Reading a minibinder interface through its mutations

A phenylalanine, presenting its aromatic ring from a β-strand, is the landmark of this site on an amino acid-binding protein from a Chloroflexota bacterium. A second phenylalanine lies nearby, among polar and charged side chains. The binder is a helical protein of 90 residues. All structures here are models, and every effect on binding comes from computation, not experiment.

Target sequence: MIKTTQVTAFLENRPGRLLYLLNVLADARINLIAHNIVDASDFGIVHLLVDDPQRALEVMRDARMTCSSTTVLQVLVPDEPGAFVERVLKPLAAAGINIEYSYAYSGTCSGEARIILKVDDVERGQEVLADLKSA

Starting binder sequence: DRNKRLARTLIAAIKELFSDEDAEVRRKVDEAIEKIEDKMEDDGVSDEEFFKYFEEIKEAMKEIAEELGDEELLENVEYLFEIFLAPLER

Predicted complex (target, then binder):
Amino acid sequence: MIKTTQVTAFLENRPGRLLYLLNVLADARINLIAHNIVDASDFGIVHLLVDDPQRALEVMRDARMTCSSTTVLQVLVPDEPGAFVERVLKPLAAAGINIEYSYAYSGTCSGEARIILKVDDVERGQEVLADLKSA
Amino acid sequence: DRNKRLARTLIAAIKELFSDEDAEVRRKVDEAIEKIEDKMEDDGVSDEEFFKYFEEIKEAMKEIAEELGDEELLENVEYLFEIFLAPLER
Repeated sequence: MIKTTQVTAFLENRPGRLLYLLNVLADARINLIAHNIVDASDFGIVHLLVDDPQRALEVMRDARMTCSSTTVLQVLVPDEPGAFVERVLKPLAAAGINIEYSYAYSGTCSGEARIILKVDDVERGQEVLADLKSA
Repeated sequence: DRNKRLARTLIAAIKELFSDEDAEVRRKVDEAIEKIEDKMEDDGVSDEEFFKYFEEIKEAMKEIAEELGDEELLENVEYLFEIFLAPLER
């Protein structure tokens, strides 16, 4: 239940490319829940968590953008010191699961942070983190 | 420094592009990248040598996509390297 689909776009790193991407999604009325950008000087990777990933892929392809989907884990962690370490990092490390990247979005209510995790073994990662609430 | 940063980003993009494939496929991708990563760690690697190594990675990824019979993935591999390699040719 904590598995979700992330949409990824691969962009030339030049002015207006990110704006164009976000306008394509906005014109299709697709909500952006969270994002993360990995940037090199000439090339960028944009990770997008959206409310309709399949439709996002369709409209991005129609706009001739290179994109893919990625299965990630999305969990809610109490917004407290040490909670991320105790509830996420230690259990995954104990199971030998590598976190390839993560990002956070703290716009949820109730003092919780939304953590998005790309791990090397999604099925085992879901089992290891099964006690956490899903978004 | 620039070339190493670009290499890291390209490698991340390739792994992302194949991320929903089976673990066996993802392992093949990782192994192909690792072999070429070792070559790219040598001191004194020229821009021309970096270009050559990235062409080797591209061909390896195309072979994997062809074995899967996934034409869309193959096209995405080709496009990804096209947008990556254009800055290196300047």

The binder approaches mainly with helices 1 and 4, which both reach the target's Phe10 and Phe43. Every mutation is in the binder, and each variant is compared with the baseline, the best design up to that point.

What happens when alanine 23, which sits in helix 2 without a steady target contact, is changed to lysine?

Result: Predicted affinity is about the same, and the baseline stays. Even the longer lysine finds no lasting partner on the target.

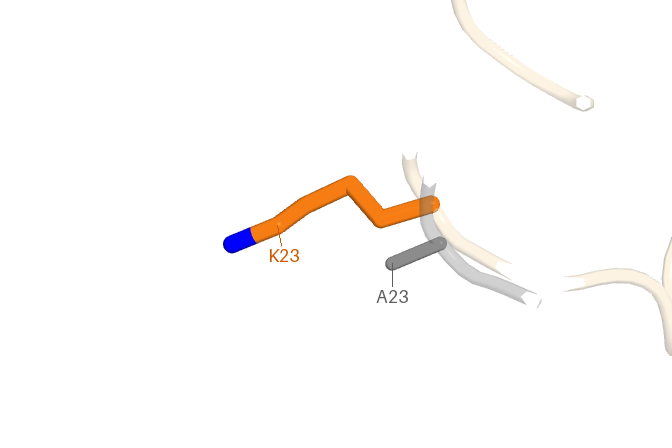
Alanine 23 to lysine, with the old side chain in gray and the new in orange; target residues, blue in these close-ups, are too distant to appear here. Only one of the repeated predictions is pictured each time, with dashes for its possible hydrogen bonds; the text follows the consensus of the predictions, so the two can differ.

Binder Glu16, in helix 1, hydrogen-bonds to the target's Gln6, Thr8, Thr70 and Tyr101 and also rests against Phe10. How does glutamate 16 to valine fare?

Result: Predicted binding is weaker, so glutamate stays. The variant cannot be placed on the target with confidence, leaving its contacts unknown. A plausible reason is that valine is short and has no side-chain atoms that can hydrogen-bond.

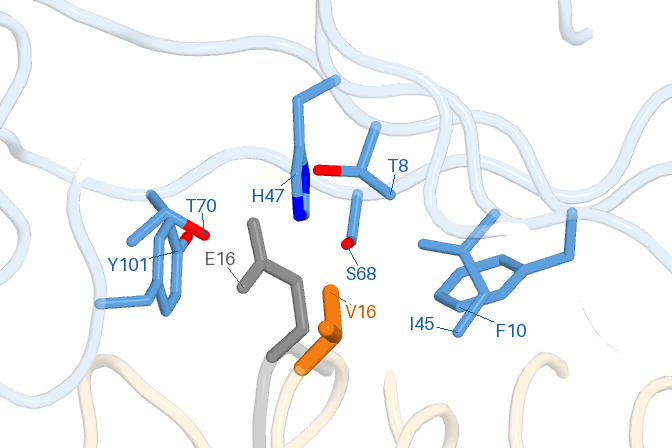
Glutamate 16 to valine, with target Thr8, Phe10, His47, Thr70 and Tyr101.

Binder Ala86 belongs to helix 4 but has no persistent contact with the target. What does alanine 86 to asparagine do?

Result: Predicted binding is essentially unchanged, and the mutation is dropped. The new amide engages nothing on the target.

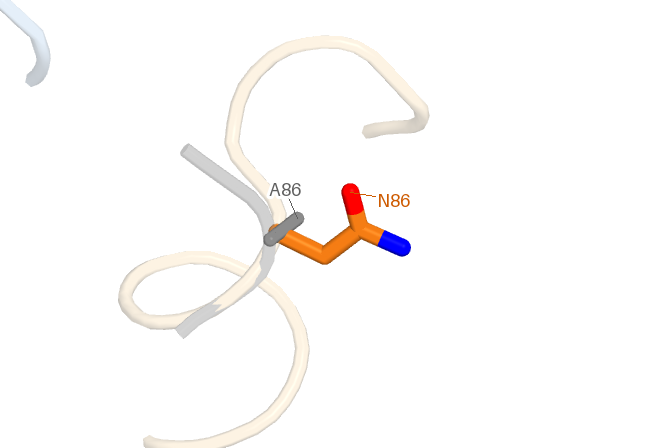
Alanine 86 to asparagine, with no target residue near enough to draw.

What follows from combining threonine 9 to alanine, aspartate 38 to glycine and tyrosine 79 to arginine? Binder Thr9 in helix 1 lies against target Ala40 and Phe43, Asp38 in helix 2 has no steady partner, and Tyr79 in helix 4 leans on target Thr66.

Result: Predicted affinity is higher, and all three mutations enter the baseline. Ala9 only grazes target Ala40, Gly38 stays out of contact, and Arg79 keeps Thr66 while bringing its positive charge close to target Arg64. Binder Ala13 also loses target Ile45. These contacts do not explain the gain, and no one mutation can be credited.

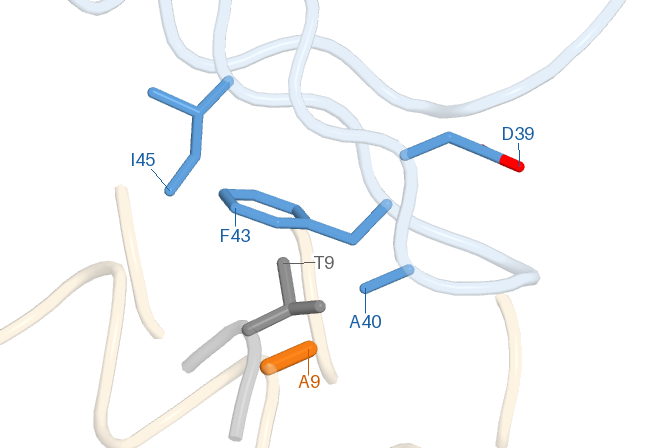
Threonine 9 to alanine, with target Asp39, Ala40, Phe43 and Ile45.

In the loop after helix 1, binder Asp20 rests on target Thr70 and Thr71 and hydrogen-bonds to Thr71's side chain and backbone. Lys62 in helix 3 and Glu89 in helix 4 make no lasting target contact. What is the effect of aspartate 20 to asparagine, lysine 62 to glutamate and glutamate 89 to asparagine together?

Result: Predicted affinity holds level, and the baseline is retained. Asn20 hydrogen-bonds to target Ser69 and the backbone of Thr71, while the other two positions remain uninvolved. A neutral amide of similar size seems able to stand in for aspartate, at least in this combination.

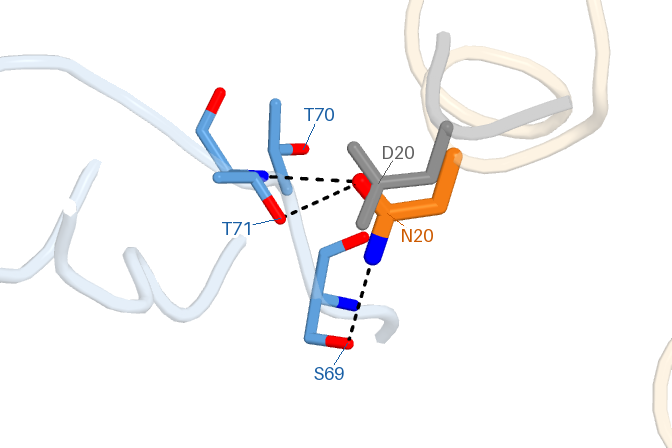
Aspartate 20 to asparagine, with target Ser69, Thr70 and Thr71.

Near the end of helix 4, binder Pro87 sits against target Asp42. How does proline 87 to leucine affect the complex?

Result: The mutation is predicted to boost binding and joins the baseline. Leu87 keeps Asp42 and also reaches target Phe43, although binder Ile83 loses touch with target Glu12. Covering more of the aromatic ring probably helps, and leucine also suits a helix better than proline does.

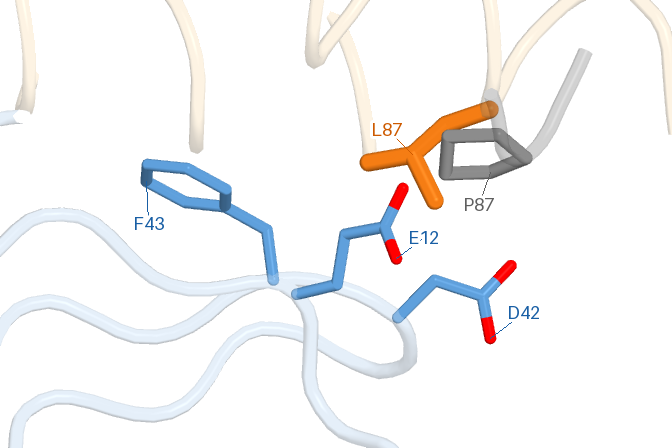
Proline 87 to leucine, with target Glu12, Asp42 and Phe43.

Binder Glu72, in helix 4, forms a salt bridge with Arg61 on a target helix. What comes of glutamate 72 to phenylalanine?

Result: Predicted binding is stronger, and Phe72 is carried forward. The ring lies against target Arg61 and Cys67, while binder Glu75 takes over the salt bridge and Asp20 gains contact with target Ser69. The binder appears to add nonpolar packing without giving up the charge pair.

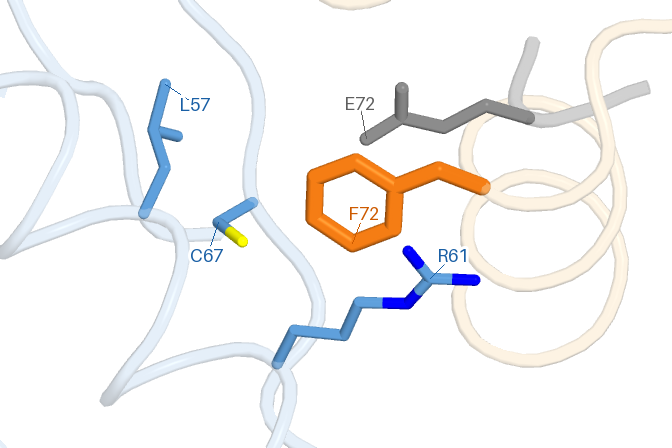
Glutamate 72 to phenylalanine, with target Leu57, Arg61 and Cys67.

Binder Phe84, also in helix 4, meets the ring of target Phe43. What happens with phenylalanine 84 to lysine?

Result: Predicted affinity is much lower, so phenylalanine stays. Lys84 still touches Phe43, but other helix 4 residues lose their contacts with target Arg61, Thr66 and Cys67. A flexible, charged side chain is probably a poor partner in this nonpolar patch and may unsettle the whole helix.

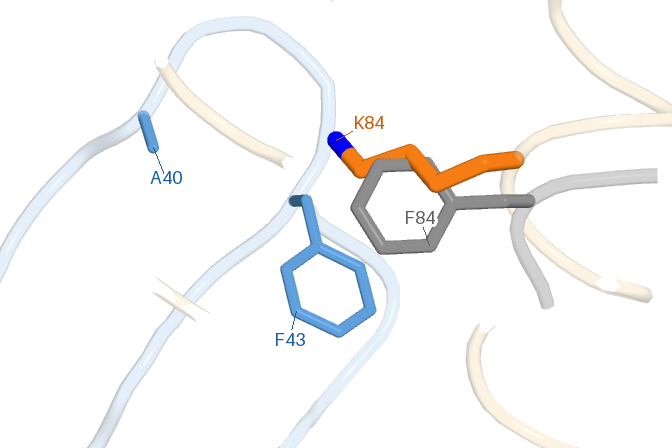
Phenylalanine 84 to lysine, with target Ala40 and Phe43.

From helix 4, binder Asn76 hydrogen-bonds to the backbone of target Cys67. How does asparagine 76 to leucine compare?

Result: This mutation is predicted to diminish binding and is discarded. Leu76 only brushes target Thr66, Cys67 and Ser68, and binder Phe72 and Arg79 lose their packing against target Cys67 and Arg64, respectively. Although leucine is close to asparagine in size, it cannot satisfy a polar backbone group, which likely accounts for the loss.

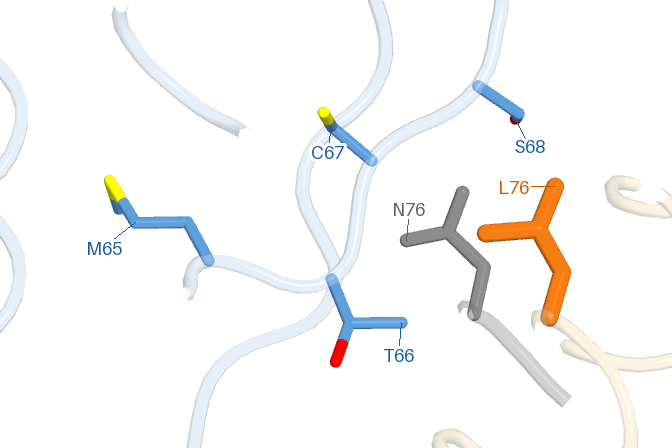
Asparagine 76 to leucine, with target Met65, Thr66, Cys67 and Ser68.

What do alanine 9 to proline, leucine 17 to alanine and isoleucine 83 to methionine do together? In helix 1, binder Ala9 skims target Ala40 and Phe43 and Leu17 rests on target Phe10. In helix 4, Ile83 lies against Phe43.

Result: Predicted binding is far weaker, and none of the three is kept. Pro9 presses on Ala40 and Phe43, Ala17 hardly reaches Phe10, and Met83 contacts target Leu11 and Phe43. Proline may distort helix 1, and alanine may leave Phe10 poorly covered, but the effects cannot be separated.

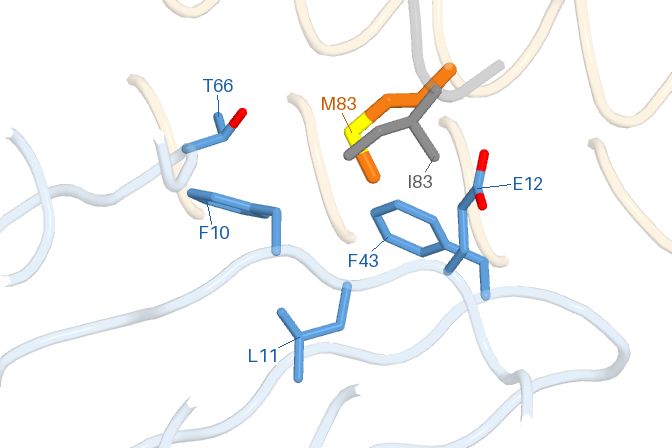
Isoleucine 83 to methionine, with target Phe10, Leu11, Glu12, Phe43 and Thr66.

In the baseline, binder Glu16 hydrogen-bonds to target Gln6, Thr8, His47, Thr70 and Tyr101. What is the outcome of glutamate 16 to serine?

Result: Predicted affinity is sharply lower, and glutamate remains. Ser16 touches target Phe10 but makes none of those hydrogen bonds. Taken with the valine variant, this suggests that polarity alone is insufficient and that the position needs glutamate's reach, and perhaps its charge.

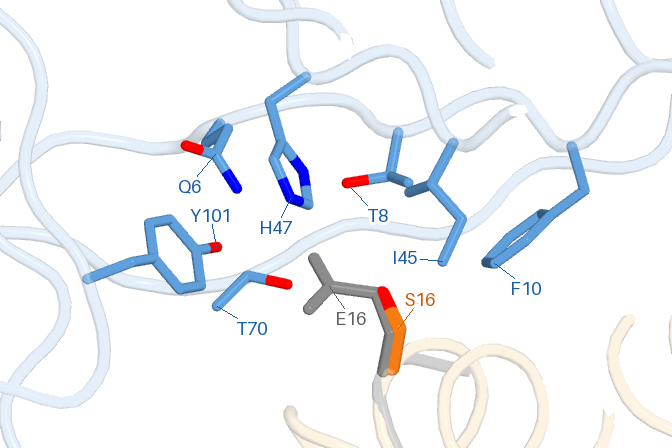
Glutamate 16 to serine, with target Gln6, Thr8, Phe10, His47, Thr70 and Tyr101.

Along helix 4, binder Phe72 lies on target Arg61 and Cys67, and Asn76 bonds to the Cys67 backbone. Arg79 bonds to the backbone of target Arg64 and rests against Arg64 and Thr66. What follows from phenylalanine 72 to aspartate, asparagine 76 to serine and arginine 79 to tryptophan?

Result: There is no clear change in predicted binding, so the baseline stands. Asp72 forms a salt bridge with Arg61, Ser76 preserves the backbone hydrogen bond, and Trp79 spreads over target Arg64, Met65 and Thr66. Binder Leu87 loses target Phe43. Gains and losses may cancel, so none of these mutations is shown to be neutral alone.

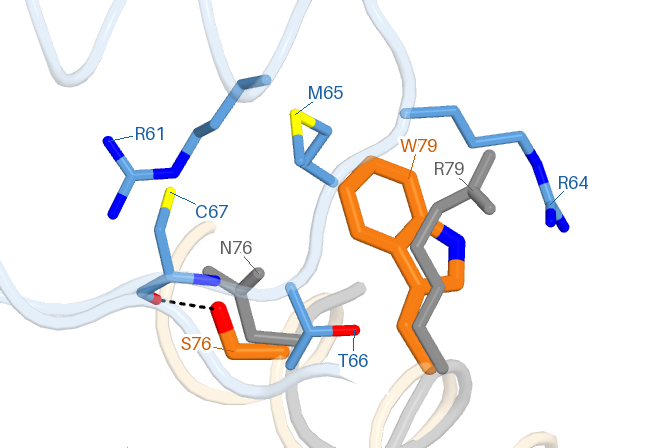
Arginine 79 to tryptophan and asparagine 76 to serine, with target Arg61, Arg64, Met65, Thr66 and Cys67.

Binder Asp20 nestles against target Ser69, Thr70 and Thr71, hydrogen-bonding to the last. How does the design respond to aspartate 20 to tyrosine?

Result: Predicted affinity is lower, and aspartate is retained. Tyr20 makes only glancing contact with Ser69 and Thr70, the bonds to Thr71 disappear, and binder Glu16 loses its bond to Thr70. Since asparagine is tolerated in an earlier variant, bulk and lost hydrogen bonds are likelier causes than lost charge.

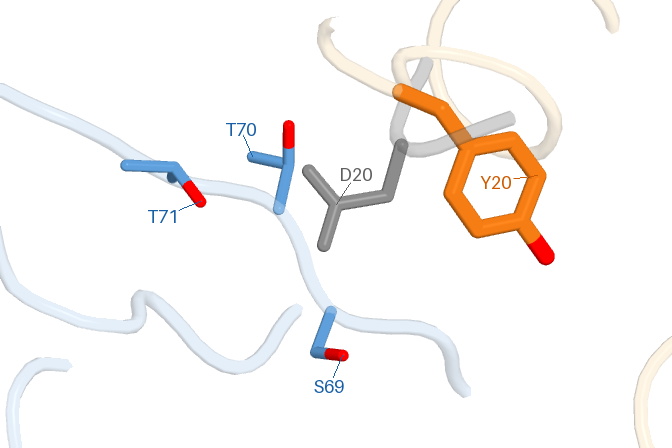
Aspartate 20 to tyrosine, with target Ser69, Thr70 and Thr71.

Binder Ile83, in helix 4, makes a nonpolar contact with target Phe43. What does isoleucine 83 to glutamine do?

Result: Predicted binding is stronger, and Gln83 becomes part of the baseline. It keeps Phe43 while hydrogen-bonding to target Glu12, Thr66 and the backbone of Phe10. Binder Leu80 gains target Thr66, though Ala13 loses Phe43 and Glu16 loses its bond to target Thr70. The amide probably helps by satisfying polar groups beside the ring, which neither isoleucine nor methionine can do well.

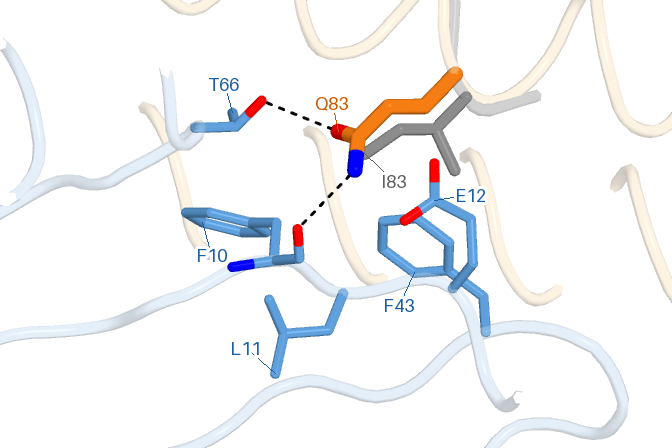
Isoleucine 83 to glutamine, with target Phe10, Leu11, Glu12, Phe43 and Thr66.

Binder Ala23 still has no steady target partner. What does alanine 23 to lysine do on the present baseline?

Result: Predicted affinity again shows little change, and alanine stays. Lys23 just reaches target Asp120, while binder Arg26 comes near the similarly charged target Lys118. Neither fringe encounter seems to matter much.

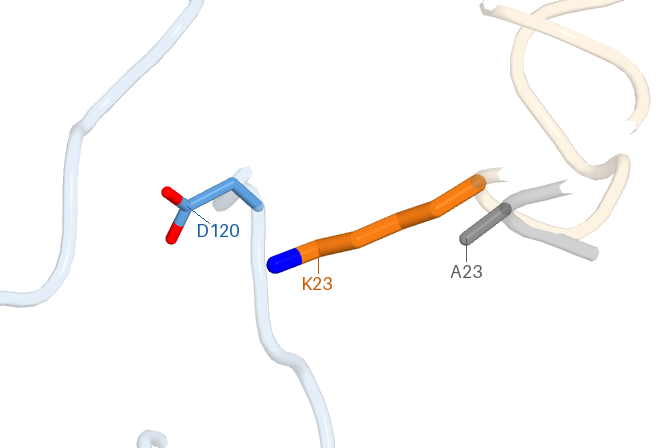
Alanine 23 to lysine, with target Asp120.

Binder Leu87 rests on target Asp42 and Phe43. What is the effect of leucine 87 to phenylalanine?

Result: The mutation is predicted to diminish binding, so leucine stays. Phe87 keeps both contacts and adds target Glu12, but binder Gln83 loses its hydrogen bond to Glu12. Binder Glu16 also loses its bond to target Tyr101, and Asn76 its contact with target Thr66. The larger ring may crowd its neighbors, making leucine the best fit of the three residues seen here.

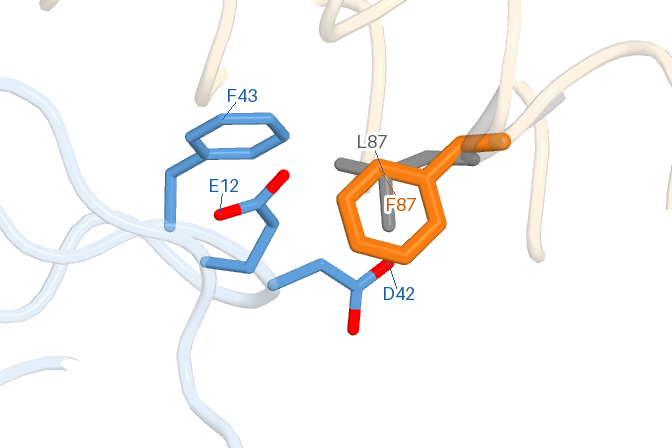
Leucine 87 to phenylalanine, with target Glu12, Asp42 and Phe43.

One position along, binder Leu88 has no lasting contact with the target. How does leucine 88 to phenylalanine fare?

Result: Predicted binding is much the same, and the mutation is left out. The ring finds no target surface to settle on.

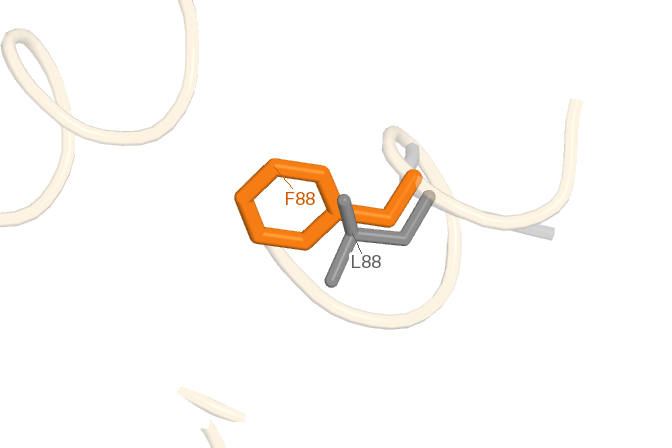
Leucine 88 to phenylalanine, with no target residue within drawing range.

The binder's own Asp43 lies in a loop and makes no steady target contact. What comes of aspartate 43 to proline?

Result: Predicted affinity hardly moves, and the baseline is unchanged. Pro43 also stays clear of the target, and the loop appears to accommodate its rigidity.

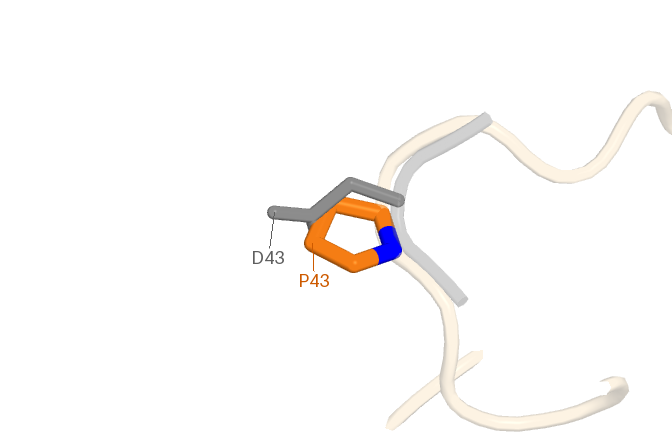
Aspartate 43 to proline, with no target residue close enough to show.

Binder Lys35, in helix 2, has no regular partner on the target. What happens with lysine 35 to alanine?

Result: Predicted binding is neither clearly stronger nor weaker, and lysine is kept. Ala35 makes no steady contact either, so this charge seems to contribute little to the interface.

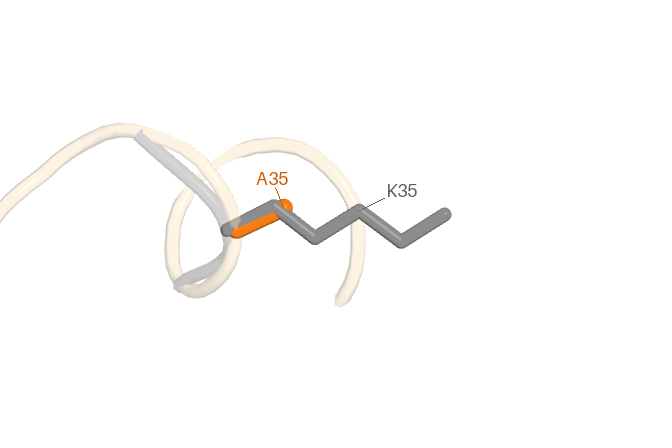
Lysine 35 to alanine, with no target residue nearby to draw.

The best design overall is the baseline reached with isoleucine 83 to glutamine. It carries Ala9, Gly38, Phe72, Arg79, Gln83 and Leu87. Its interface is modelled with confidence, and its predicted affinity is far higher than that of the starting binder.

Final binder sequence: DRNKRLARALIAAIKELFSDEDAEVRRKVDEAIEKIEGKMEDDGVSDEEFFKYFEEIKEAMKEIAEELGDEFLLENVERLFEQFLALLER

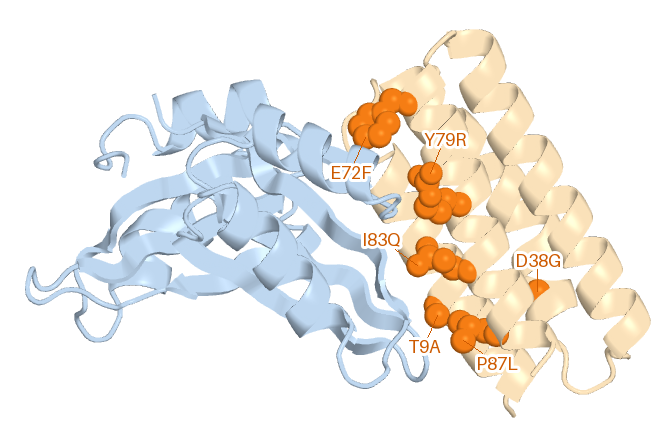
The final complex, with the target in pale blue, the binder in pale orange and the side chains that differ from the start as orange spheres.

For this target, the predictions favor nonpolar cover over Phe10 and Phe43, bordered by well-placed hydrogen bonds. Binder Ala13, Leu17 and Leu80 cover Phe10, while Leu80, Phe84 and Leu87 meet Phe43. Position 84 prefers its aromatic ring to lysine, and position 87 prefers leucine to either proline or phenylalanine. At the edge, phenylalanine at 72 suits target Leu57, Arg61 and Cys67, with binder Glu75 supplying the salt bridge.

The polar positions each have a preferred reach. The predictions favor glutamate at 16 for target Thr8, His47 and Tyr101, a compact aspartate or possibly asparagine at 20 for Ser69 to Thr71, a small hydrogen-bonding residue at 76 for the Cys67 backbone, and glutamine at 83 for Glu12, Thr66 and the Phe10 backbone. The individual value of binder Ala9, Gly38 and Arg79 remains unresolved, and mutations away from the interface make little predicted difference. The changes to avoid are shortening position 16, adding aromatic bulk at 20 or 87, putting leucine at 76 and placing a lysine at 84 against target Phe43.